The target is osmotically inducible protein C. The site bound here is a largely helical surface where nonpolar side chains lie among charged ones, and the binder is an antibody Fv with a heavy and a light chain.

Target sequence: MAHGTAHIGRDTYRTDIDVSGHRLVADEPTALGGADAGPAPYDLILAGLGACTAITLRMYADRKDWPLDSVDVALRTVKGEHGLEIKRTLTLAGLDEEQRAQLADVAERTPVTLTLKGGLPIHTTLA

Starting design: VH: QVQLVQSGAEVKKPGASVKVSCKASGYTYTHPYAHWVRQAPGQGLEWMGYIDLLYLNTKYNEKFKGKATMTSDTSASTAYMELSSLRSDDTAVYYCARSEFPFSYFLYWGQGTTVTVSS VL: DIVMTQSPSTLSASVGDRVTITCKASQSIFDLLAWYQQKPGKAPKLLISDASKLQSGVPSRFSGSGSGTEFTLTISSLQPDDFATYFCQQDRSTPFTFGQGTKLEIK

Predicted structure:
């Protein structure tokens, strides 16, 4: 299970994050009043999706014994008809056209892809 | 040696709901998916959806979206499927099955749960 | 949705026969095809994954072949234990779909 904490003090908007023992810094860009010390919150959403996509496709190809050289996942948020959307573009080196098509299908059902498509309940309490 | 044991047969009236359980034992899990597959009397197999037992997200066959709800109790290694607003054509055997991430062929199957919907 | 069509629907054969069951996909599924055996009152049992990969504990008289849209399951010398219903299943994309089944009966 994933565990995380985020801490922000009076410095706008540096946020010190620990996720499962790995440290990150988040912020906002200067245009939005931050200090640009790290990725913004939505950048971190794209980072999670990108990591899940790349790792899953590597695992799939390895289990198939395919000669996948690399996975590059390009991600951006865009405005769609019904709100914010994510465009994801895959560049898959070392595979033929059919193998790349298989990986594209797998990408549509990676764990974080499905989580973002469906959303999660969030329960808030005060300590 | 993995065993999937499902809850017992159910007889329901139209409009009722039913919740089928599927408990795993003997598992050495890495990242399992719990799938549900139905088989109407004398008919073939139909995939209904899955729940990811590590991350708890779901994927439904659109035909069953709104009819079926898939959940889990990971502390007991039990997956559940609830069927709502039952009709006579929901009469079937319902199987749970497991696949290993990232694949979707079904290595382990429960014994099936017969759900009969009659007035 | 990817439609899987099996043939024949029913097959009558004798012990010792070589039998072949065919599964066709409505679009390419590469090698992403599984075969299952189901006996009356029992859950399906996985025989073959990835079109041709025989599962542990499955007798070597079972074999699978094919890629793209056409696949076959072959039993080289039919045994009494092999009389059952057989299903193919694609695992390329959701919804994952099965063929309608082939009932293998004793002649």
């Amino acid at each position: 299970m994933a565990h995380g904490t985020a801490h922000i003090g009076r410095d706008t908007y540096r946020t010190d994050i620990d996720v499962s023992g790995h440290r990150l810094v988040a912020d906002e860009p200067t245009a939005l009043g931050g200090a640009d010390a790290g990725p913004a919150p939505y950048d971190l959403i794209l980072a999670g999706l990108g990591a899940c996509t790349a790792i899953t496709l590597r695992m799939y190809a390895d289990r198939k014994d395919w000669p996948l050289d690399s996975v590059d996942v390009a991600l951006r948020t865009v405005k769609g008809e019904h709100g914010l959307e994510i465009k994801r573009t895959l560049t898959l080196a070392g595979l033929d056209e059919e193998q790349r098509a298989q990986l594209a299908d797998v990408a549509e059902r990676t764990p974080v892809t499905l989580t973002l498509k469906g959303g999660l309940p969030i329960h808030t309490t005060l300590a | 040696q993995v065993q999937l044991v499902q809850s017992g047969a159910e007889v329901k009236k139209p409009g009722a709901s039913v919740k089928v359980s599927c408990k795993a034992s003997g598992y050495t899990y890495t990242h399992p998916y719990a799938h549900w597959v139905r088989q109407a009397p004398g008919q073939g197999l139909e995939w209904m959806g899955y729940i990811d037992l590590l991350y708890l997200n779901t994927k439904y066959n659109e035909k069953f979206k709104g009819k079926a709800t898939m959940t889990s109790d990971t502390s007991a290694s039990t997956a559940y499927m609830e069927l709502s607003s039952l009709r006579s054509d929901d009469t079937a055997v319902y199987y749970c099955a497991r696949s290993e991430f990232p694949f979707s062929y079904f290595l382990y199957w429960g014994q099936g749960t017969t759900v009969t919907v009659s007035s | 949705d990817i439609v899987m069509t099996q043939s024949p629907s029913t097959l009558s054969a004798s012990v010792g026969d070589r039998v072949t069951i065919t599964c066709k996909a409505s679009q390419s599924i590469f090698d992403l095809l599984a075969w299952y055996q189901q006996k009356p009152g029992k859950a399906p049992k996985l025989l073959i994954s990835d079109a041709s990969k025989l599962q542990s504990g499955v007798p070597s008289r079972f074999s699978g072949s094919g890629s793209g849209t056409e696949f076959t399951l072959t039993i080289s010398s039919l045994q009494p234990d092999d009389f059952a219903t057989y299903f193919c299943q694609q695992d390329r994309s959701t919804p994952f779909t099965f063929g309608q089944g082939t009932k293998l009966e004793i002649k």

Numbering runs sequentially along each chain and follows no antibody scheme. All structures and changes in binding are computational predictions, and none has been confirmed by measurement.

In the starting design, heavy Phe101, Pro102 and Phe103 of CDR-H3 rest against target Thr56, Tyr60, Arg63, Lys64 and Pro111, while CDR-H2 meets target Pro111, Leu114 and Thr115. Light Phe30 lies on target Glu98, Ala101 and Gln102. Salt bridges join heavy Glu100 to target Arg63, light Asp31 and Asp50 to target Lys64, and light Arg92 to target Asp105. Each round makes one swap in the best design so far and is judged against it.

## Round 1: heavy position 29

Swapping heavy tyrosine 29 to serine is predicted to stabilize the complex. Neither residue keeps a steady contact with the target from this CDR-H1 position, so the contacts do not explain the gain. The serine is carried forward.

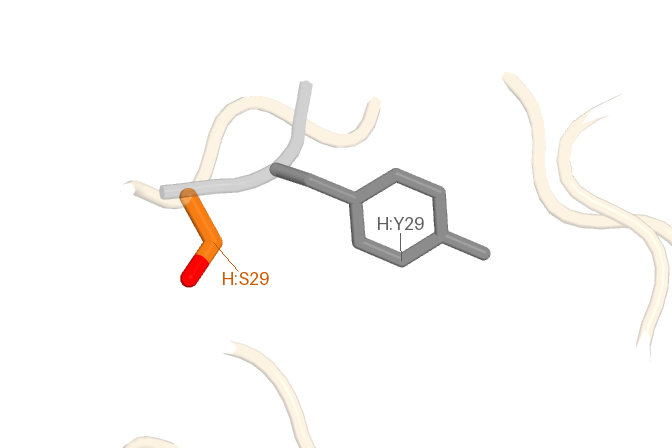
Heavy tyrosine 29 to serine, with the old side chain gray and the new one orange; target residues, blue in close-ups, are too distant to be drawn here. Dashes in these pictures mark polar contacts in a single prediction; a bond that most other predictions lack is treated as absent in the text.

## Round 2: light position 30

With light phenylalanine 30 changed to lysine, predicted affinity falls sharply. The CDR-L1 ring lies against target Glu98, Ala101 and Gln102, whereas the lysine variant cannot be placed reliably on the target. A flexible, charged chain probably makes a poor substitute for a flat packing surface, even with acidic residues nearby. Phenylalanine stays.

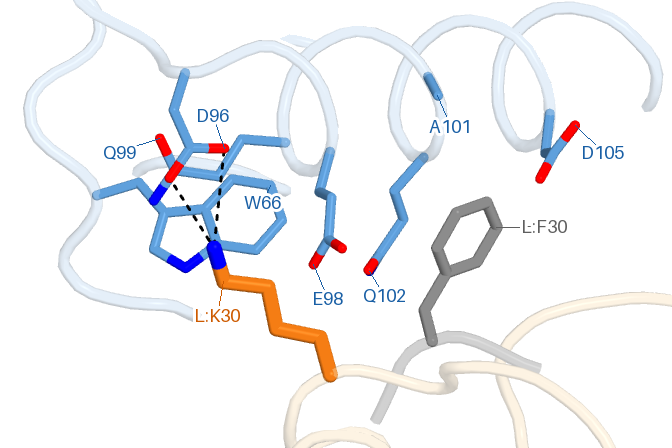
Light phenylalanine 30 to lysine, with target residues including Glu98, Ala101, Gln102 and Asp105.

## Round 3: light position 93

Changing light serine 93 to aspartate is computed to be favorable. The serine, in CDR-L3, has no lasting target contact, but the aspartate rests against target Arg109 and forms a salt bridge with it. Light Arg92 also comes close to that arginine, so the new negative charge may help by easing repulsion between the two.

Elsewhere, light Phe30 trades its contact with target Glu98 for one with Asp105, and light Leu32 loosens from target Gln102. The aspartate joins the best design so far.

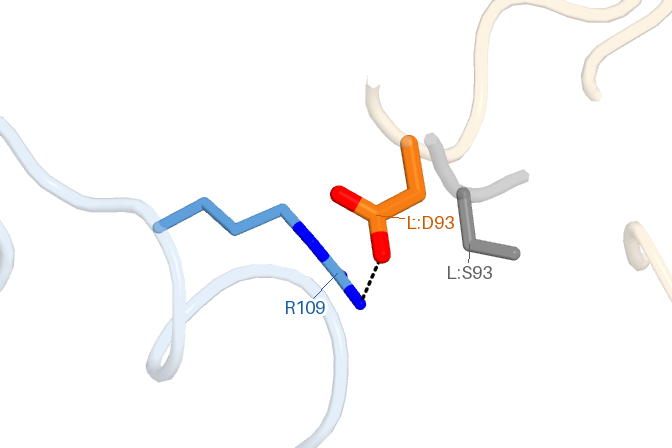
Light serine 93 to aspartate, with target Arg109.

## Round 4: heavy position 105

The swap of heavy tyrosine 105 to aspartate is predicted to destabilize the complex. The CDR-H3 tyrosine only grazes target Arg63, and the aspartate makes no steady contact despite its complementary charge. Hydrogen bonds form from heavy Asn57 to target Pro111 and Thr115, and from light Arg92 to target Arg109, yet they do not rescue the variant. The ring may help support the shape of its loop, and it is retained.

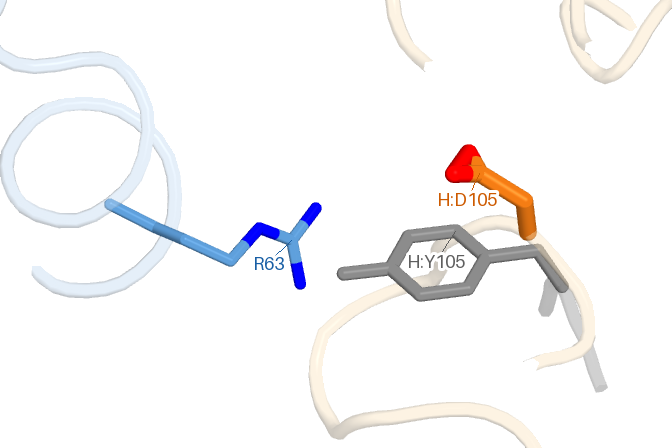
Heavy tyrosine 105 to aspartate, with target Arg63.

## Round 5: light position 31

Changing light aspartate 31 to tyrosine gives a design predicted to bind far more weakly. From CDR-L1, the aspartate links two parts of the site through a salt bridge to target Lys64 and a hydrogen bond to target Gln102. With tyrosine, no dependable binding arrangement emerges. The lost charge, the added bulk or both could be responsible, and the swap is dropped.

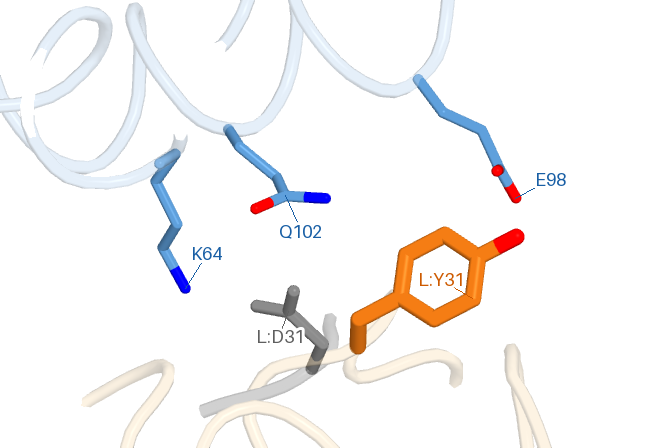
Light aspartate 31 to tyrosine, with target Lys64, Glu98 and Gln102.

## Round 6: light position 32

When light leucine 32 goes to isoleucine, predicted affinity rises. The CDR-L1 leucine only brushes target Tyr60, Lys64 and Gln102, while isoleucine settles against Gln102. The two side chains are the same size but branch at different carbons, which suggests that the gain comes from shape. Isoleucine is carried forward.

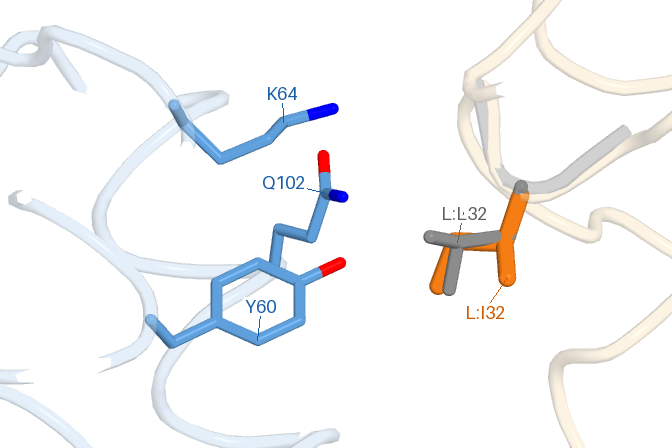
Light leucine 32 to isoleucine, with target Tyr60, Lys64 and Gln102.

## Round 7: light position 92

Swapping light arginine 92 to tyrosine is computed to be strongly unfavorable. This CDR-L3 arginine lies along target Asp105, forms a salt bridge with it, and makes a backbone hydrogen bond to target Arg109. The tyrosine variant has no trustworthy placement on the target. Pairing with target Asp105 seems to be worth much more than any relief from separating two positive charges, so arginine stays.

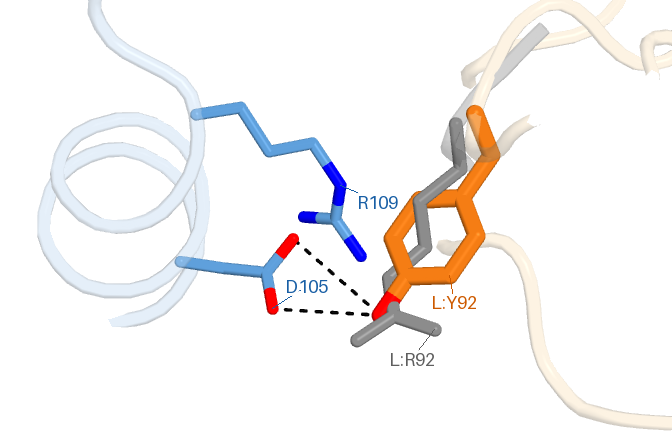
Light arginine 92 to tyrosine, with target Asp105 and Arg109.

## Round 8: heavy position 100

With heavy glutamate 100 changed to glutamine, predicted affinity falls. Although this CDR-H3 glutamate forms a salt bridge with target Arg63 in the starting design, it only skims that residue in the best design so far. Glutamine touches target Met59 and Arg63 just as lightly.

Its neighbors also shift. Heavy Phe101 loses its backbone hydrogen bond to target Arg63 and its contact with Pro111, and leans on target Tyr60 and Arg63. Heavy Pro102 exchanges target Met59 for Leu114. The negative charge may help position the loop beside target Arg63, and glutamate is kept.

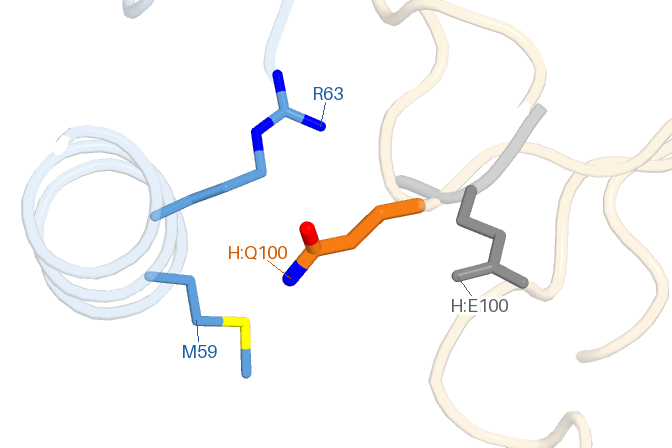
Heavy glutamate 100 to glutamine, with target Met59 and Arg63.

## Round 9: light position 32

Changing light isoleucine 32 to valine leaves predicted affinity about the same. One carbon smaller, valine gives up close packing against target Gln102 and only brushes it and Tyr60. That packing alone therefore seems not to explain isoleucine's advantage over leucine. Branching next to the backbone, which valine shares, may contribute. Isoleucine remains in place.

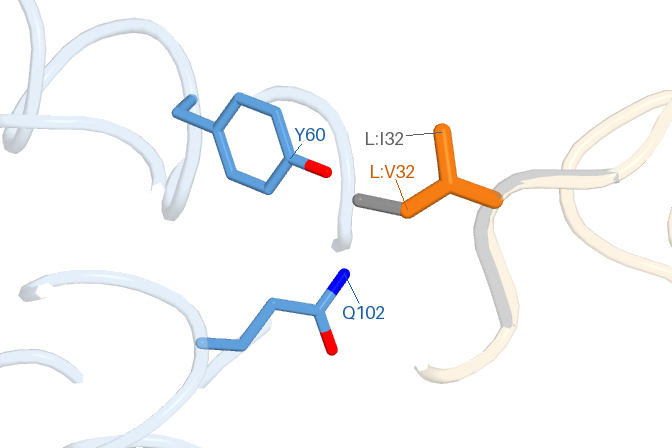
Light isoleucine 32 to valine, with target Tyr60 and Gln102.

## Round 10: light position 53

The swap of light lysine 53 to threonine is computed to be roughly neutral. The CDR-L2 lysine just reaches target Arg63, and threonine has no steady contact. Removing a positive charge near that arginine brings no evident benefit, even though heavy Asn57 gains a hydrogen bond to target Thr115. The swap is not kept.

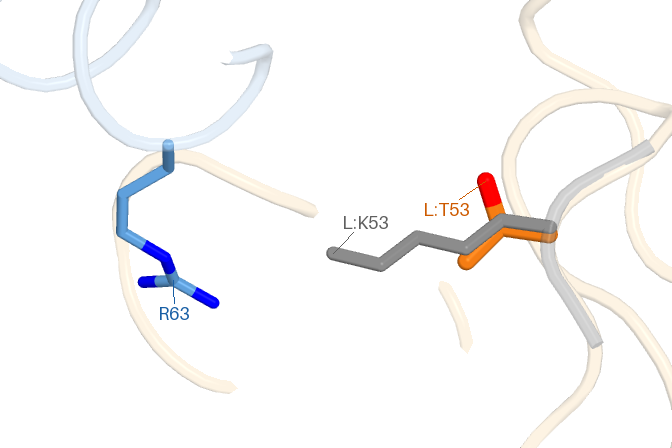
Light lysine 53 to threonine, with target Arg63.

## Round 11: light position 30

Swapping light phenylalanine 30 to tryptophan is predicted to destabilize the complex greatly. Tryptophan keeps the contacts with target Ala101, Gln102 and Asp105 and adds Glu98. However, heavy Pro102 loses its packing against target Met59, light Asp93 loses its packing against target Arg109, and light Arg92 is no longer close to that arginine. The larger ring may nudge the rest of the antibody out of position, though these changes do not fully explain so large a loss. Phenylalanine stays.

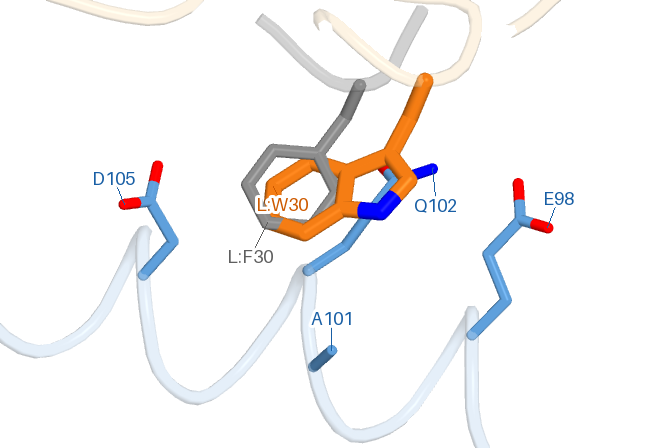
Light phenylalanine 30 to tryptophan, with target Glu98, Ala101, Gln102 and Asp105.

## Round 12: heavy position 50

When heavy tyrosine 50 goes to histidine, predicted binding hardly changes. By this stage the CDR-H2 tyrosine makes only glancing contact with target Leu114, and histidine makes none that lasts. There is apparently little to lose here, and the best design so far keeps tyrosine.

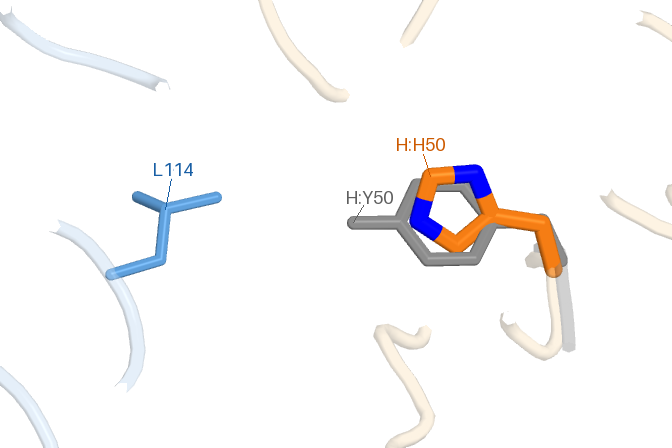
Heavy tyrosine 50 to histidine, with target Leu114.

## Round 13: light position 32

Changing light isoleucine 32 to methionine gives a design predicted to bind more tightly. Both residues sit against target Gln102, so the contacts do not distinguish them. Methionine is unbranched, which shows that branching next to the backbone is no requirement here. Its longer, flexible chain may adapt to the space better than leucine, isoleucine or valine can. Methionine is carried forward.

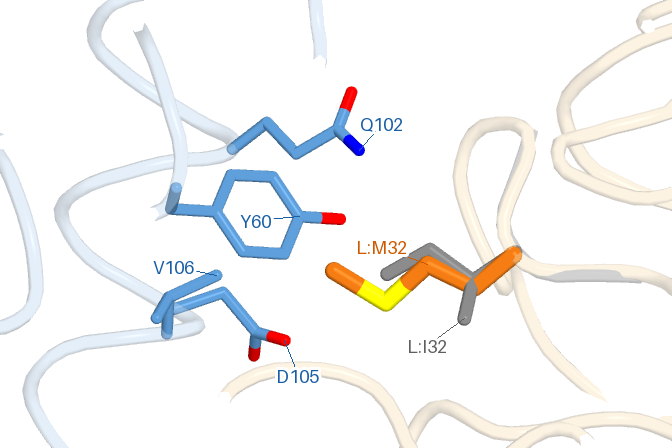
Light isoleucine 32 to methionine, with target Tyr60, Gln102, Asp105 and Val106.

## Round 14: heavy position 57

With heavy asparagine 57 changed to leucine, predicted affinity holds roughly level. The CDR-H2 asparagine now only grazes target Thr115, and leucine lightly touches target Pro111, Thr115 and Leu120. Heavy Tyr55 gains packing against target Pro111, while light Arg92 loses its backbone hydrogen bond to target Arg109. These changes may offset each other. Asparagine is retained.

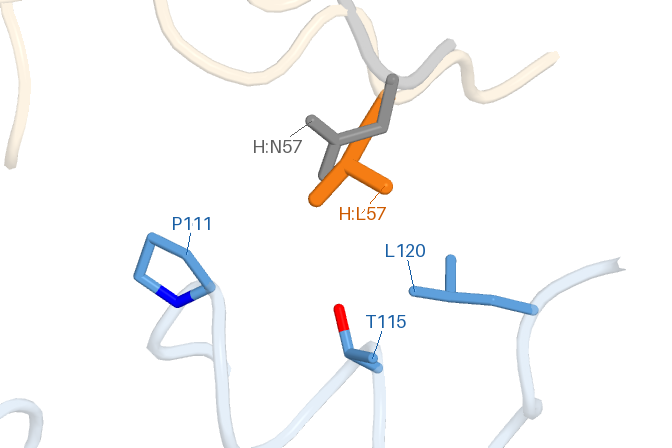
Heavy asparagine 57 to leucine, with target Pro111, Thr115 and Leu120.

## Round 15: heavy position 33

Swapping heavy tyrosine 33 to threonine is computed to make little difference. The CDR-H1 tyrosine's faint contact with target Pro111 disappears, and heavy Tyr55 settles against that proline, perhaps compensating. The swap is set aside.

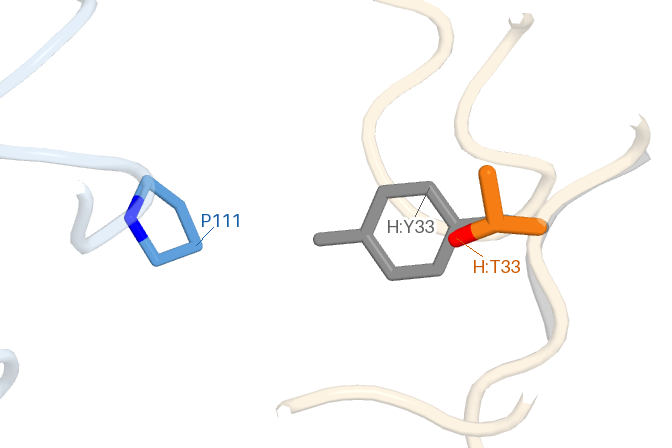
Heavy tyrosine 33 to threonine, with target Pro111.

## The final design

The best design overall comes from round 13. It differs from the start by heavy tyrosine 29 to serine, light leucine 32 to methionine and light serine 93 to aspartate. It is predicted to bind far more tightly than the starting design, and its interface is modelled with confidence.

Final design: VH: QVQLVQSGAEVKKPGASVKVSCKASGYTSTHPYAHWVRQAPGQGLEWMGYIDLLYLNTKYNEKFKGKATMTSDTSASTAYMELSSLRSDDTAVYYCARSEFPFSYFLYWGQGTTVTVSS VL: DIVMTQSPSTLSASVGDRVTITCKASQSIFDMLAWYQQKPGKAPKLLISDASKLQSGVPSRFSGSGSGTEFTLTISSLQPDDFATYFCQQDRDTPFTFGQGTKLEIK

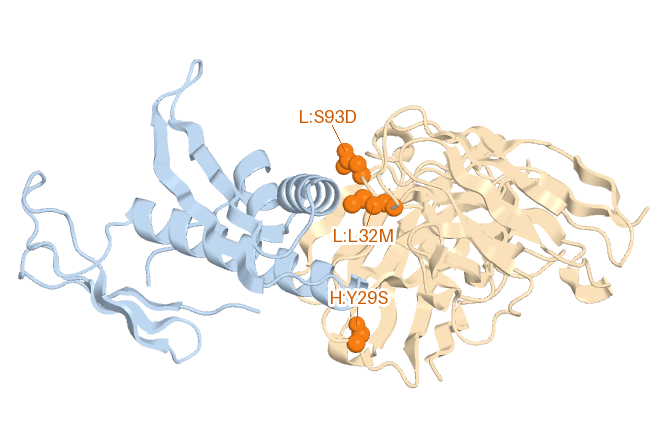
The whole final complex, with the target pale blue, the binder pale orange and the side chains that differ from the start as orange spheres.

## What this target wants from a binder

The predictions favor close nonpolar packing supported by matched charges. Heavy Phe101, Pro102 and Phe103 cover target Thr56, Met59, Tyr60, Arg63, Lys64 and Pro111, although no swap tests them directly. Around target Gln102, light position 30 favors phenylalanine, and light position 32 favors methionine over isoleucine or valine, with leucine last.

The preferred charges are light Asp31 facing target Lys64 (alongside the untested light Asp50), light Arg92 facing target Asp105, light Asp93 facing target Arg109, and heavy Glu100 near target Arg63. Heavy position 29 favors serine over tyrosine without any steady contact, while heavy positions 33, 50 and 57 and light position 53 tolerate the swaps tried.

The predictions argue most strongly against lysine or tryptophan at light position 30, and against tyrosine in place of the salt-bridging residues at light positions 31 and 92. They also disfavor glutamine at heavy position 100 and aspartate at heavy position 105. Neither an extra contact nor a nearby opposite charge is enough to ensure a gain in predicted affinity.